# A nanobody against molybdopterin-guanine dinucleotide biosynthesis protein B

Target, molybdopterin-guanine dinucleotide biosynthesis protein B from Bacillaceae: MNVWQVVGYKNSGKTTLMEKWVKIASSEGYRVGTIKHHGHGGEPERRYATTDSERHERAGAVCVSVEGGGLLQIHARQSSWSLAQILSFYQLLPLDFVLVEGYKSERYPKVVMVRNEED

Starting nanobody, numbered sequentially along the chain: QVQLVESGGGLVQAGGSLRLSCGASGTTFIIDVMGWYRQASGKQRELVASIISLGGTKYADSVKGRFTISRDNAKNTVYLQMNSLKPEDTAVYYCKASRLVNGKILVYWGQGTQVTVSS

Modelled complex:
């Protein structure tokens, strides 16, 4: 499983580049994972939350999941998550590579965004 | 507008090696997938190996450990090192390039180069 980071300053086009690479690779049959560091503090926005899994979480579960039709949704809480921990989870999946938006201090091969060029 | 030119095919004895090259003319793109497909007489064209511009690779199971794909992004050229060749590797080998242009995926094929492996 190959891992690349897309790094750069605010508004440097990282998300657009990530989308472009995911699009071309997926069209050629690559199985692609993505990871994004939420850099504004606090929790990321919730999408597609279900009532039952929210009840389990409110009752104290530190990890809740819902699976249906091949879609797995997981919300997991601990004091912090390292990129290495997230990648260990991704190794359970049949991925060809993973693109990481951010995590500047990590030492994976990087594509650095400069002056809004598509690199 | 993009032209793909293959070279390096030929006749080789089983156990031998060949190196295929595919040069792409036209503008250089950072976001693309290039690769090699092959078509044996009377069979469907099949993927042999592909490589994305970041360096991620994918191989057909029948060639893993024997073939190596690589690319030189500065020369817009992809290479296929074929070692331990077998008679069943006999086919026309085609270079393919897929590029993302203005949100659309454009696909280009070379004319093909014959590889014949004698027993």
């Amino acid at each position: 499983m190959n891992v690349w980071q897309v790094v750069g300053y605010k508004n440097s086009g990282k998300t657009t580049l990530m989308e472009k690479w995911v699009k071309i690779a997926s069209s050629e049959g690559y199985r692609v994972g993505t990871i994004k560091h939420h850099g504004h503090g606090g929790e990321p926005e919730r999408r597609y939350a279900t009532t039952d899994s929210e009840r389990h979480e409110r009752a104290g579960a530190v990890c809740v999941s819902v699976e249906g039709g091949g879609l797995l949704q997981i919300h997991a809480r601990q004091s912090s998550w390292s990129l290495a921990q997230i990648l260990s989870f991704y190794q359970l999946l049949p991925l060809d590579f993973v693109l990481v938006e951010g995590y500047k201090s990590e030492r994976y091969p990087k594509v650095v965004m400069v002056r809004n060029e598509e690199d | 507008q993009v032209q793909l030119v293959e070279s390096g095919g030929g006749l080789v004895q089983a156990g031998g090696s060949l190196r295929l090259s595919c040069g792409a003319s036209g503008t250089t793109f950072i976001i693309d997938v290039m690769g090699w497909y092959r078509q044996a007489s009377g069979k469907q064209r099949e993927l042999v190996a592909s490589i994305i511009s970041l360096g991620g690779t994918k191989y057909a199971d029948s060639v893993k450990g024997r073939f190596t794909i690589s690319r030189d992004n500065a020369k817009n050229t992809v290479y296929l090192q074929m070692n331990s060749l077998k008679p069943e590797d006999t086919a026309v080998y085609y270079c393919k390039a897929s590029r993302l242009v203005n949100g659309k995926i454009l696909v280009y094929w070379g004319q093909g180069t014959q590889v014949t492996v004698s027993s």

All structures and binding outcomes here were computed, and none was measured in an assay.

## Around target Y30 and the neighboring helix

The first trial made S50V in CDR2 of the starting design, the initial template. The serine had hydrogen-bonded to target Y30 through both its backbone and its side chain. The mutant ranked lower, and no reliable binding pose emerged. Valine lacks a hydroxyl and branches close to the backbone, so it may have both removed a hydrogen bond and crowded the tyrosine.

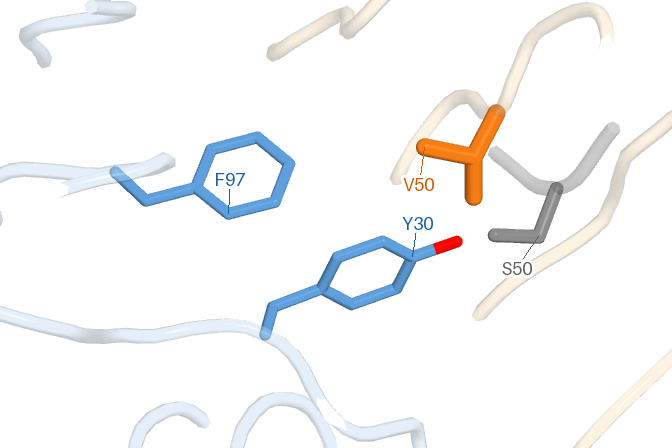
S50V near target Y30 and F97, with the old side chain in gray, the new one in orange and target residues in blue. In every panel, a dashed line is a polar contact in that particular model; the text counts only contacts that most of the models share.

V33P changed a CDR1 valine that rested against E28 of the target helix. Computed binding went down sharply, and the complex could not be modelled with confidence. Proline restricts the backbone and has no amide hydrogen to donate, which probably disturbed the base of the loop.

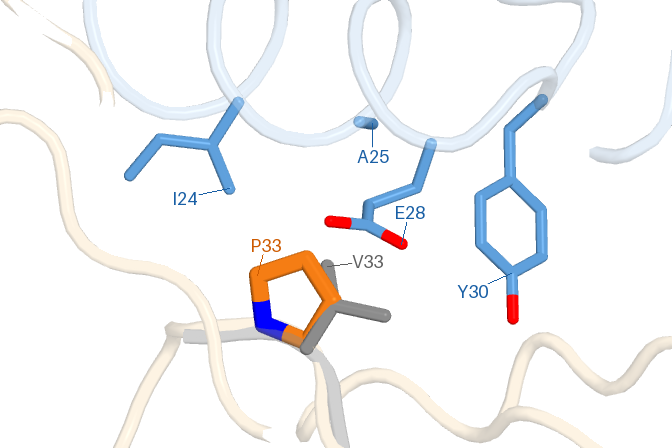
V33P with target I24, A25, E28 and Y30.

In CDR3, G103T replaced a glycine whose backbone hydrogen-bonded to target K23. The ranking stayed about level, and the template was kept. The bond survived, and binder S53 came against target W21. A bond made by the backbone can evidently tolerate a new side chain here.

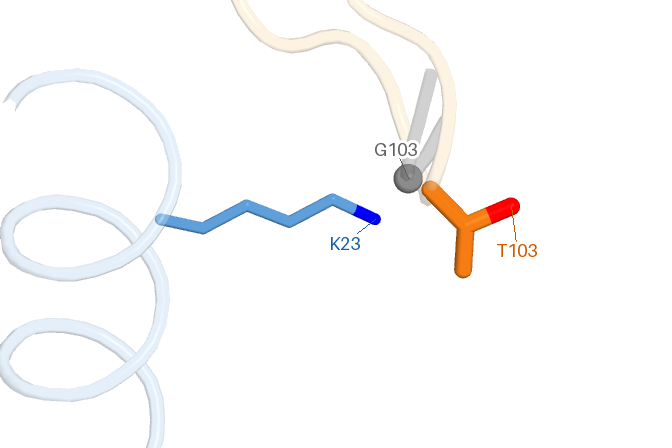
G103T beside target K23.

K58L altered a CDR2 lysine that lay against target Y30. This design was a better predicted binder and became the template. Leucine touched both G29 and Y30 of the target. Binder S50 also packed against target Y30 and binder S98 against target I24, while binder I105 lost its contact with I24. A nonpolar side chain plausibly covers this loop better than one ending in a charge.

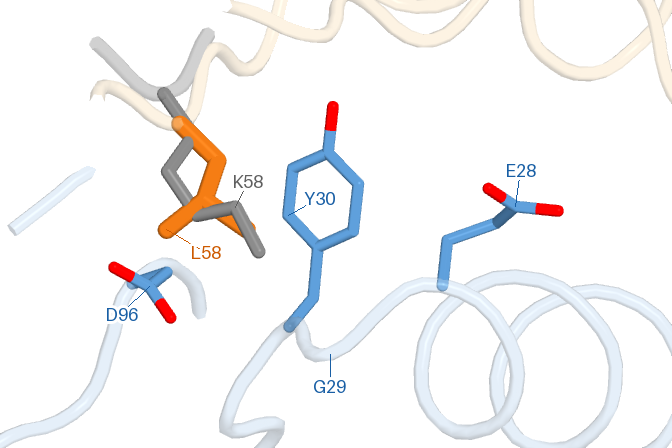
K58L with target E28, G29, Y30 and D96.

Next came S98D, at a CDR3 serine that touched target I24 and hydrogen-bonded to target E28. It was predicted to bind worse. Aspartate kept the I24 contact but put a negative charge beside the glutamate. Repulsion and the lost hydrogen bond likely outweighed a new bond from binder Y37 to E28.

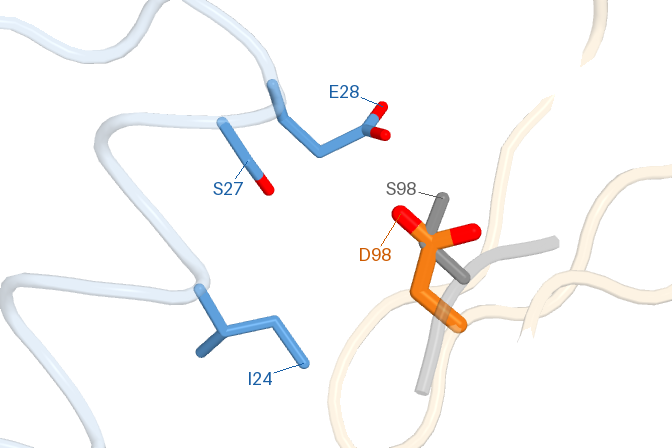
S98D with target I24, S27 and E28.

L58P exchanged the leucine covering target G29 and Y30 for proline. It ranked far lower and gave no dependable pose. Besides offering less reach, proline may have distorted the strand that supports CDR2.

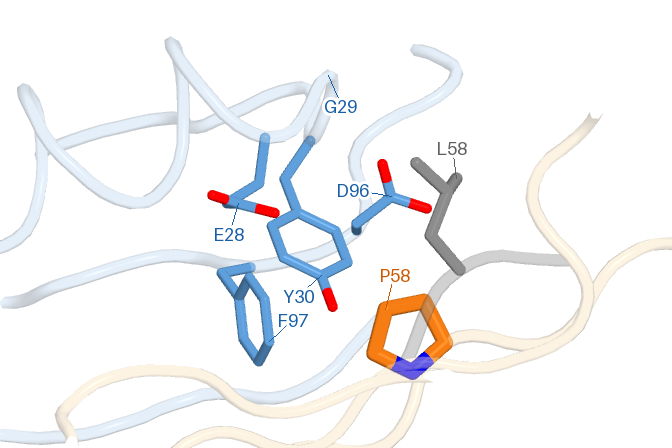
L58P near target E28, G29, Y30, D96 and F97.

## CDR2 and the target's aromatic residues

I52L reshaped a side chain that, in the template, met target W21, Y30 and F97. Computed binding went up, and the mutation was carried forward. Leucine kept those partners and also reached target A25. Farther away, binder F29 touched target E118, and binder R99 formed a salt bridge with it. Leucine and isoleucine are isomers, so the gain probably came from shape: branching farther from the backbone seems to fit this hollow better.

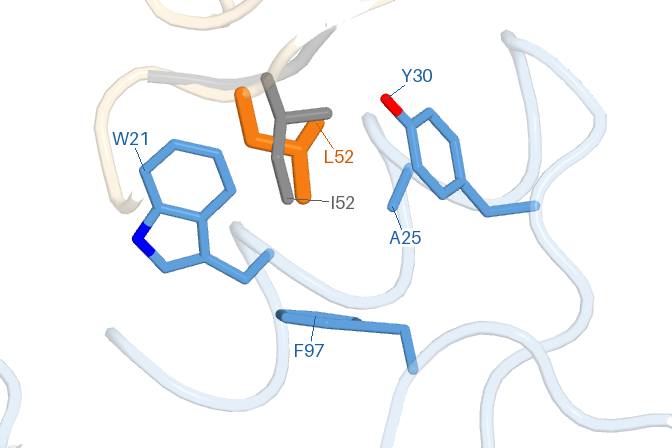
I52L among target W21, A25, Y30 and F97.

L58P was then tried on the updated template, again replacing the leucine on target G29 and Y30. The result was a much poorer predicted binder, with no trustworthy pose. The change at binder position 52 did not rescue it, consistent with a backbone problem at position 58.

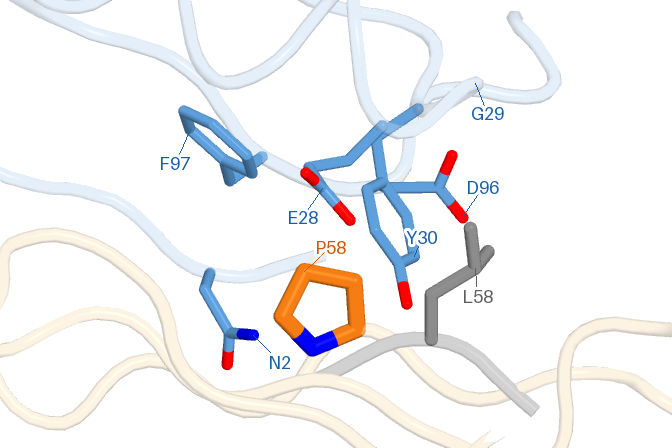
L58P with target N2, E28, G29, Y30, D96 and F97.

L54F enlarged a CDR2 residue that touched target W4 and W21. The design ranked higher and took over as the template. Phenylalanine retained both tryptophans and extended to target F97 and V111. Its broad ring likely filled more of the hydrophobic surface between the target's helix and strands.

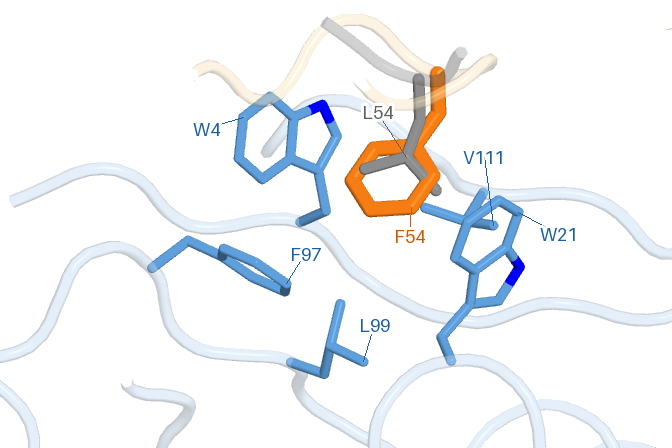
L54F with target W4, W21, F97, L99 and V111.

## CDR1 and CDR3 at the helix and the C-terminal loop

F29L shortened a CDR1 side chain that now lay against target N116 and E117. Computed binding was essentially unchanged, so the template stood. Leucine only grazed target R115, N116 and E117, suggesting that the ring's contact with this polar loop was worth little.

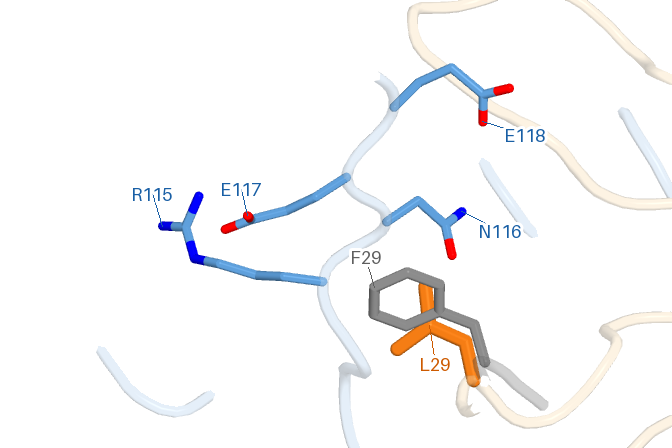
F29L beside target R115, N116, E117 and E118.

D32F replaced a CDR1 aspartate that formed a salt bridge with target K20 and touched target W21 and I24. This mutant was predicted to bind far worse. Phenylalanine found no stable partner, and other contacts disappeared: binder F29 with target N116, L52 with A25, and I105 with I24. Despite the hydrophobic neighbors, the site seems to need a compact acid. Lost charge and added bulk may both have contributed.

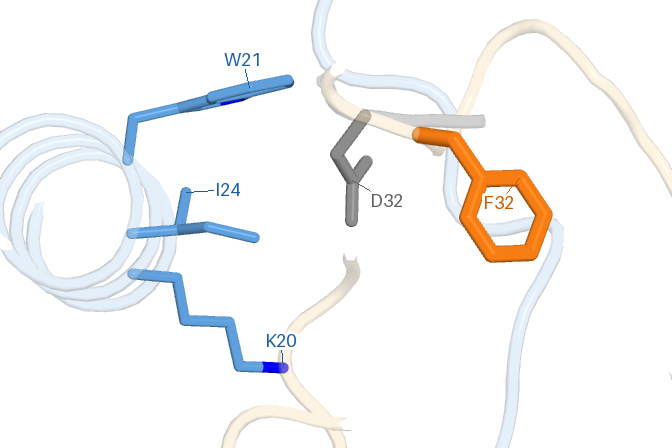
D32F with target K20, W21 and I24.

R99W removed the CDR3 arginine paired with target E118. The mutant ranked about the same and was not adopted. Tryptophan merely brushed target I24, and binder L52 lost touch with target A25. The salt bridge thus appeared dispensable, perhaps because water competes well for charges at the edge of an interface.

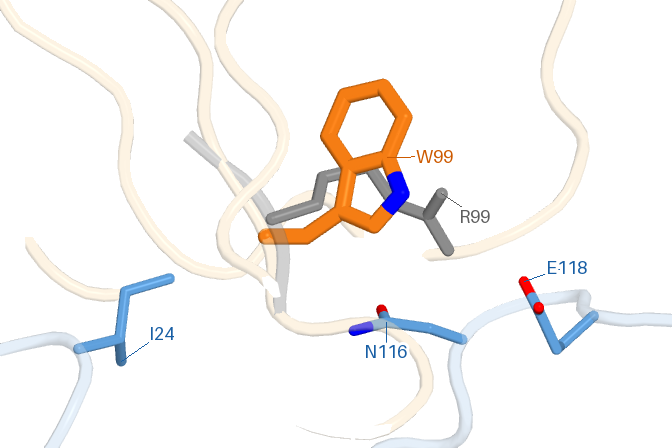
R99W with target I24, N116 and E118.

L100F put a ring in place of a CDR3 leucine lying along target K20, K23 and I24. Predicted binding hardly moved, and leucine was retained. Phenylalanine met the same residues, while binder D32 lost its contact with target I24. Either side chain can probably cover this stretch of helix, leaving little for extra bulk to gain.

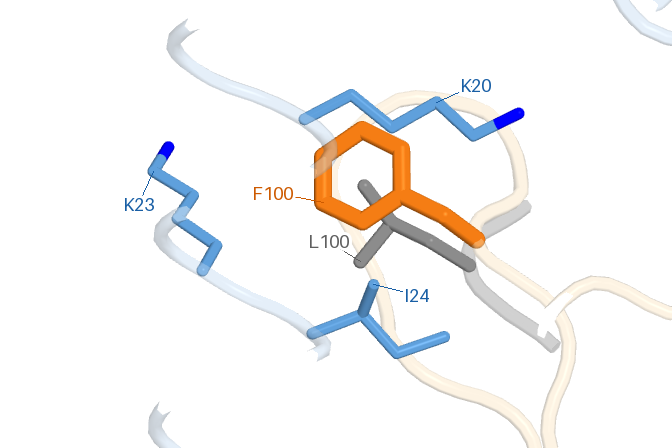
L100F against target K20, K23 and I24.

F29A cut the binder's ring on target N116 and E117 back to a methyl group. The design was a comparable predicted binder, and the template remained. Alanine made no lasting contact with the target, which strengthened the inference that this position contributed little.

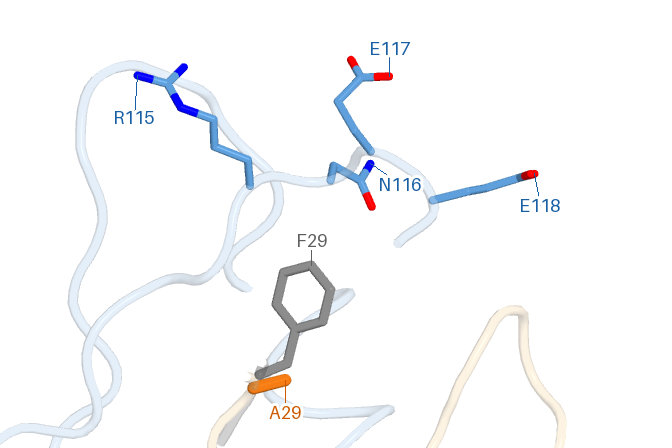
F29A near target R115, N116, E117 and E118.

T27V changed a CDR1 threonine that had no persistent contact with the target. The ranking held steady, and the mutation was left behind. Valine likewise stayed clear of the target, so exchanging a hydroxyl for a methyl presumably had nothing to act on.

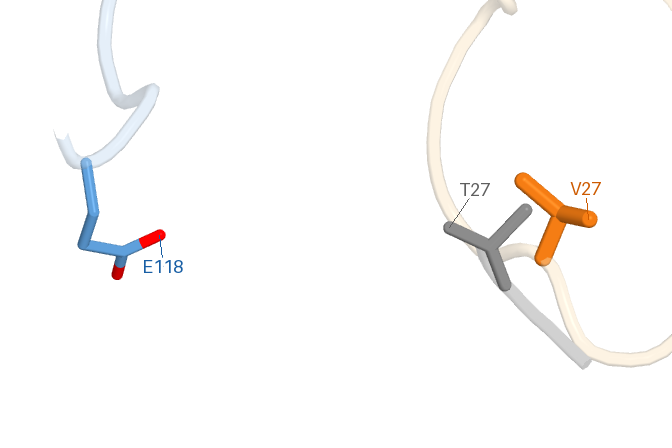
T27V with target E118.

## The CDR2 and CDR1 side chains facing target loops and strands

L58K restored the original lysine in place of the leucine on target G29 and Y30. Computed binding went down. Lysine touched both residues and even formed a salt bridge with target D96, but binder L52 lost target A25, and the backbone of binder G56 lost a hydrogen bond to target Y30. The new charge pair apparently did not make up for a poorer fit of CDR2, in agreement with the earlier K58L trial.

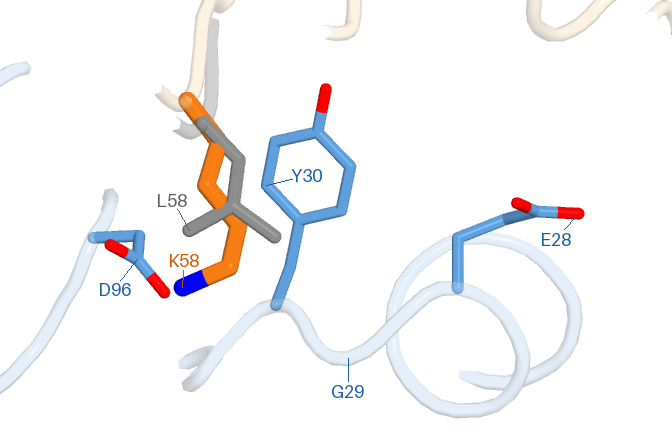
L58K with target E28, G29, Y30 and D96.

F54I substituted a branched aliphatic side chain for the ring spanning target W4, W21, F97 and V111. It was a poorer predicted binder. Isoleucine held on to W21 and V111 only, and binder F29 lost target N116. Since both leucine and isoleucine ranked below phenylalanine, hydrophobicity alone seems insufficient here, and the ring's size and flat shape probably mattered.

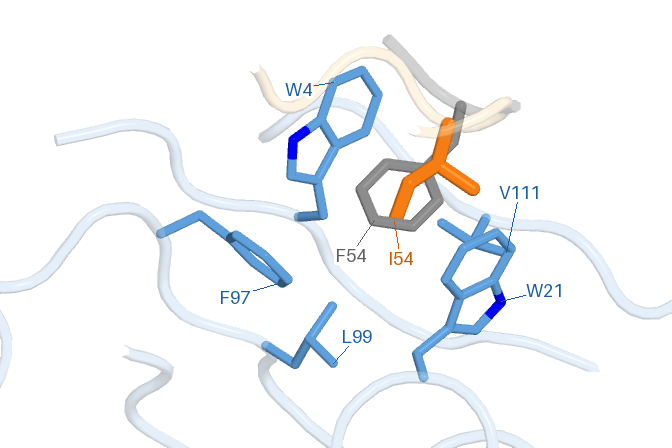
F54I with target W4, W21, F97, L99 and V111.

F29Q offered a polar amide where the binder's phenylalanine met target N116 and E117. The mutant was predicted to bind about as well, and the template was unchanged. Glutamine made only glancing contact with those residues. Aromatic, aliphatic, small and polar side chains had all fared alike, as expected for a peripheral position.

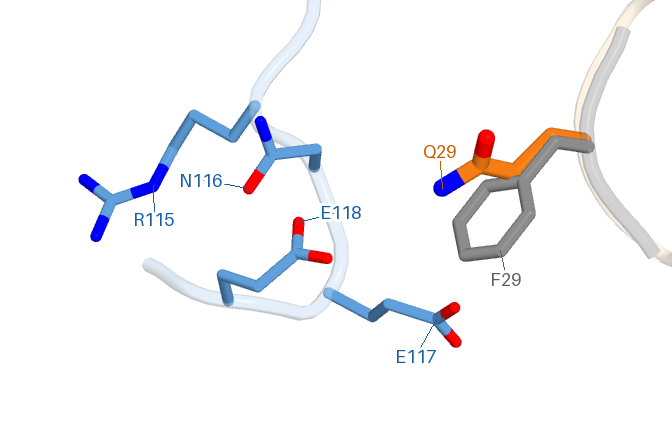
F29Q beside target R115, N116, E117 and E118.

## The whole interface

The best design overall carried I52L+L54F+K58L, all in CDR2. It ranked far higher than the starting nanobody, and its interface was predicted with confidence.

Final sequence: QVQLVESGGGLVQAGGSLRLSCGASGTTFIIDVMGWYRQASGKQRELVASILSFGGTLYADSVKGRFTISRDNAKNTVYLQMNSLKPEDTAVYYCKASRLVNGKILVYWGQGTQVTVSS

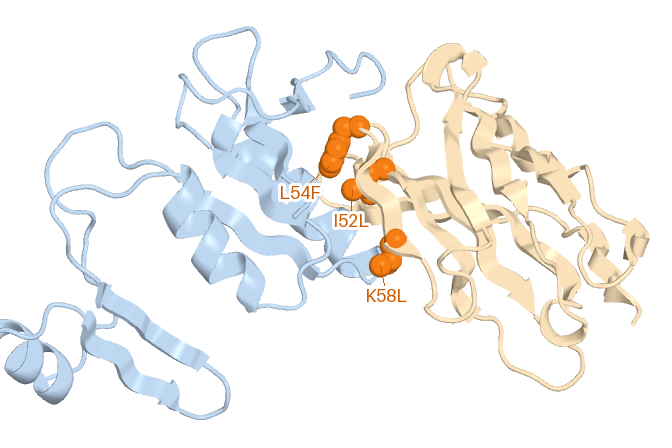
The final complex, with the target in pale blue, the binder in pale orange and the side chains that differ from the start as orange spheres.

The predictions favor well-fitted nonpolar side chains in CDR2. Binder position 52 preferred leucine against target W21, A25, Y30 and F97. Position 54 preferred an aromatic ring reaching target W4, W21, F97 and V111, and position 58 preferred leucine over target G29 and Y30.

They also favor keeping the polar contacts around that patch: binder S50 bonded to target Y30, the compact acid D32 paired with target K20, and a neutral hydrogen-bond donor, S98, facing target E28. Binder K96 also paired with E28, and the backbones of I51 and G56 bonded to target Y30, though these residues were never mutated. Binder positions 27, 29, 99, 100 and 103 accepted the substitutions tried, without gain.

The changes to avoid, by these predictions, are proline at binder position 33 or 58, a bulky ring at 32, valine at 50, a smaller aliphatic residue at 54 and an acid beside target E28. A salt bridge is also no reason to put lysine at binder position 58, where nonpolar packing was predicted to serve better.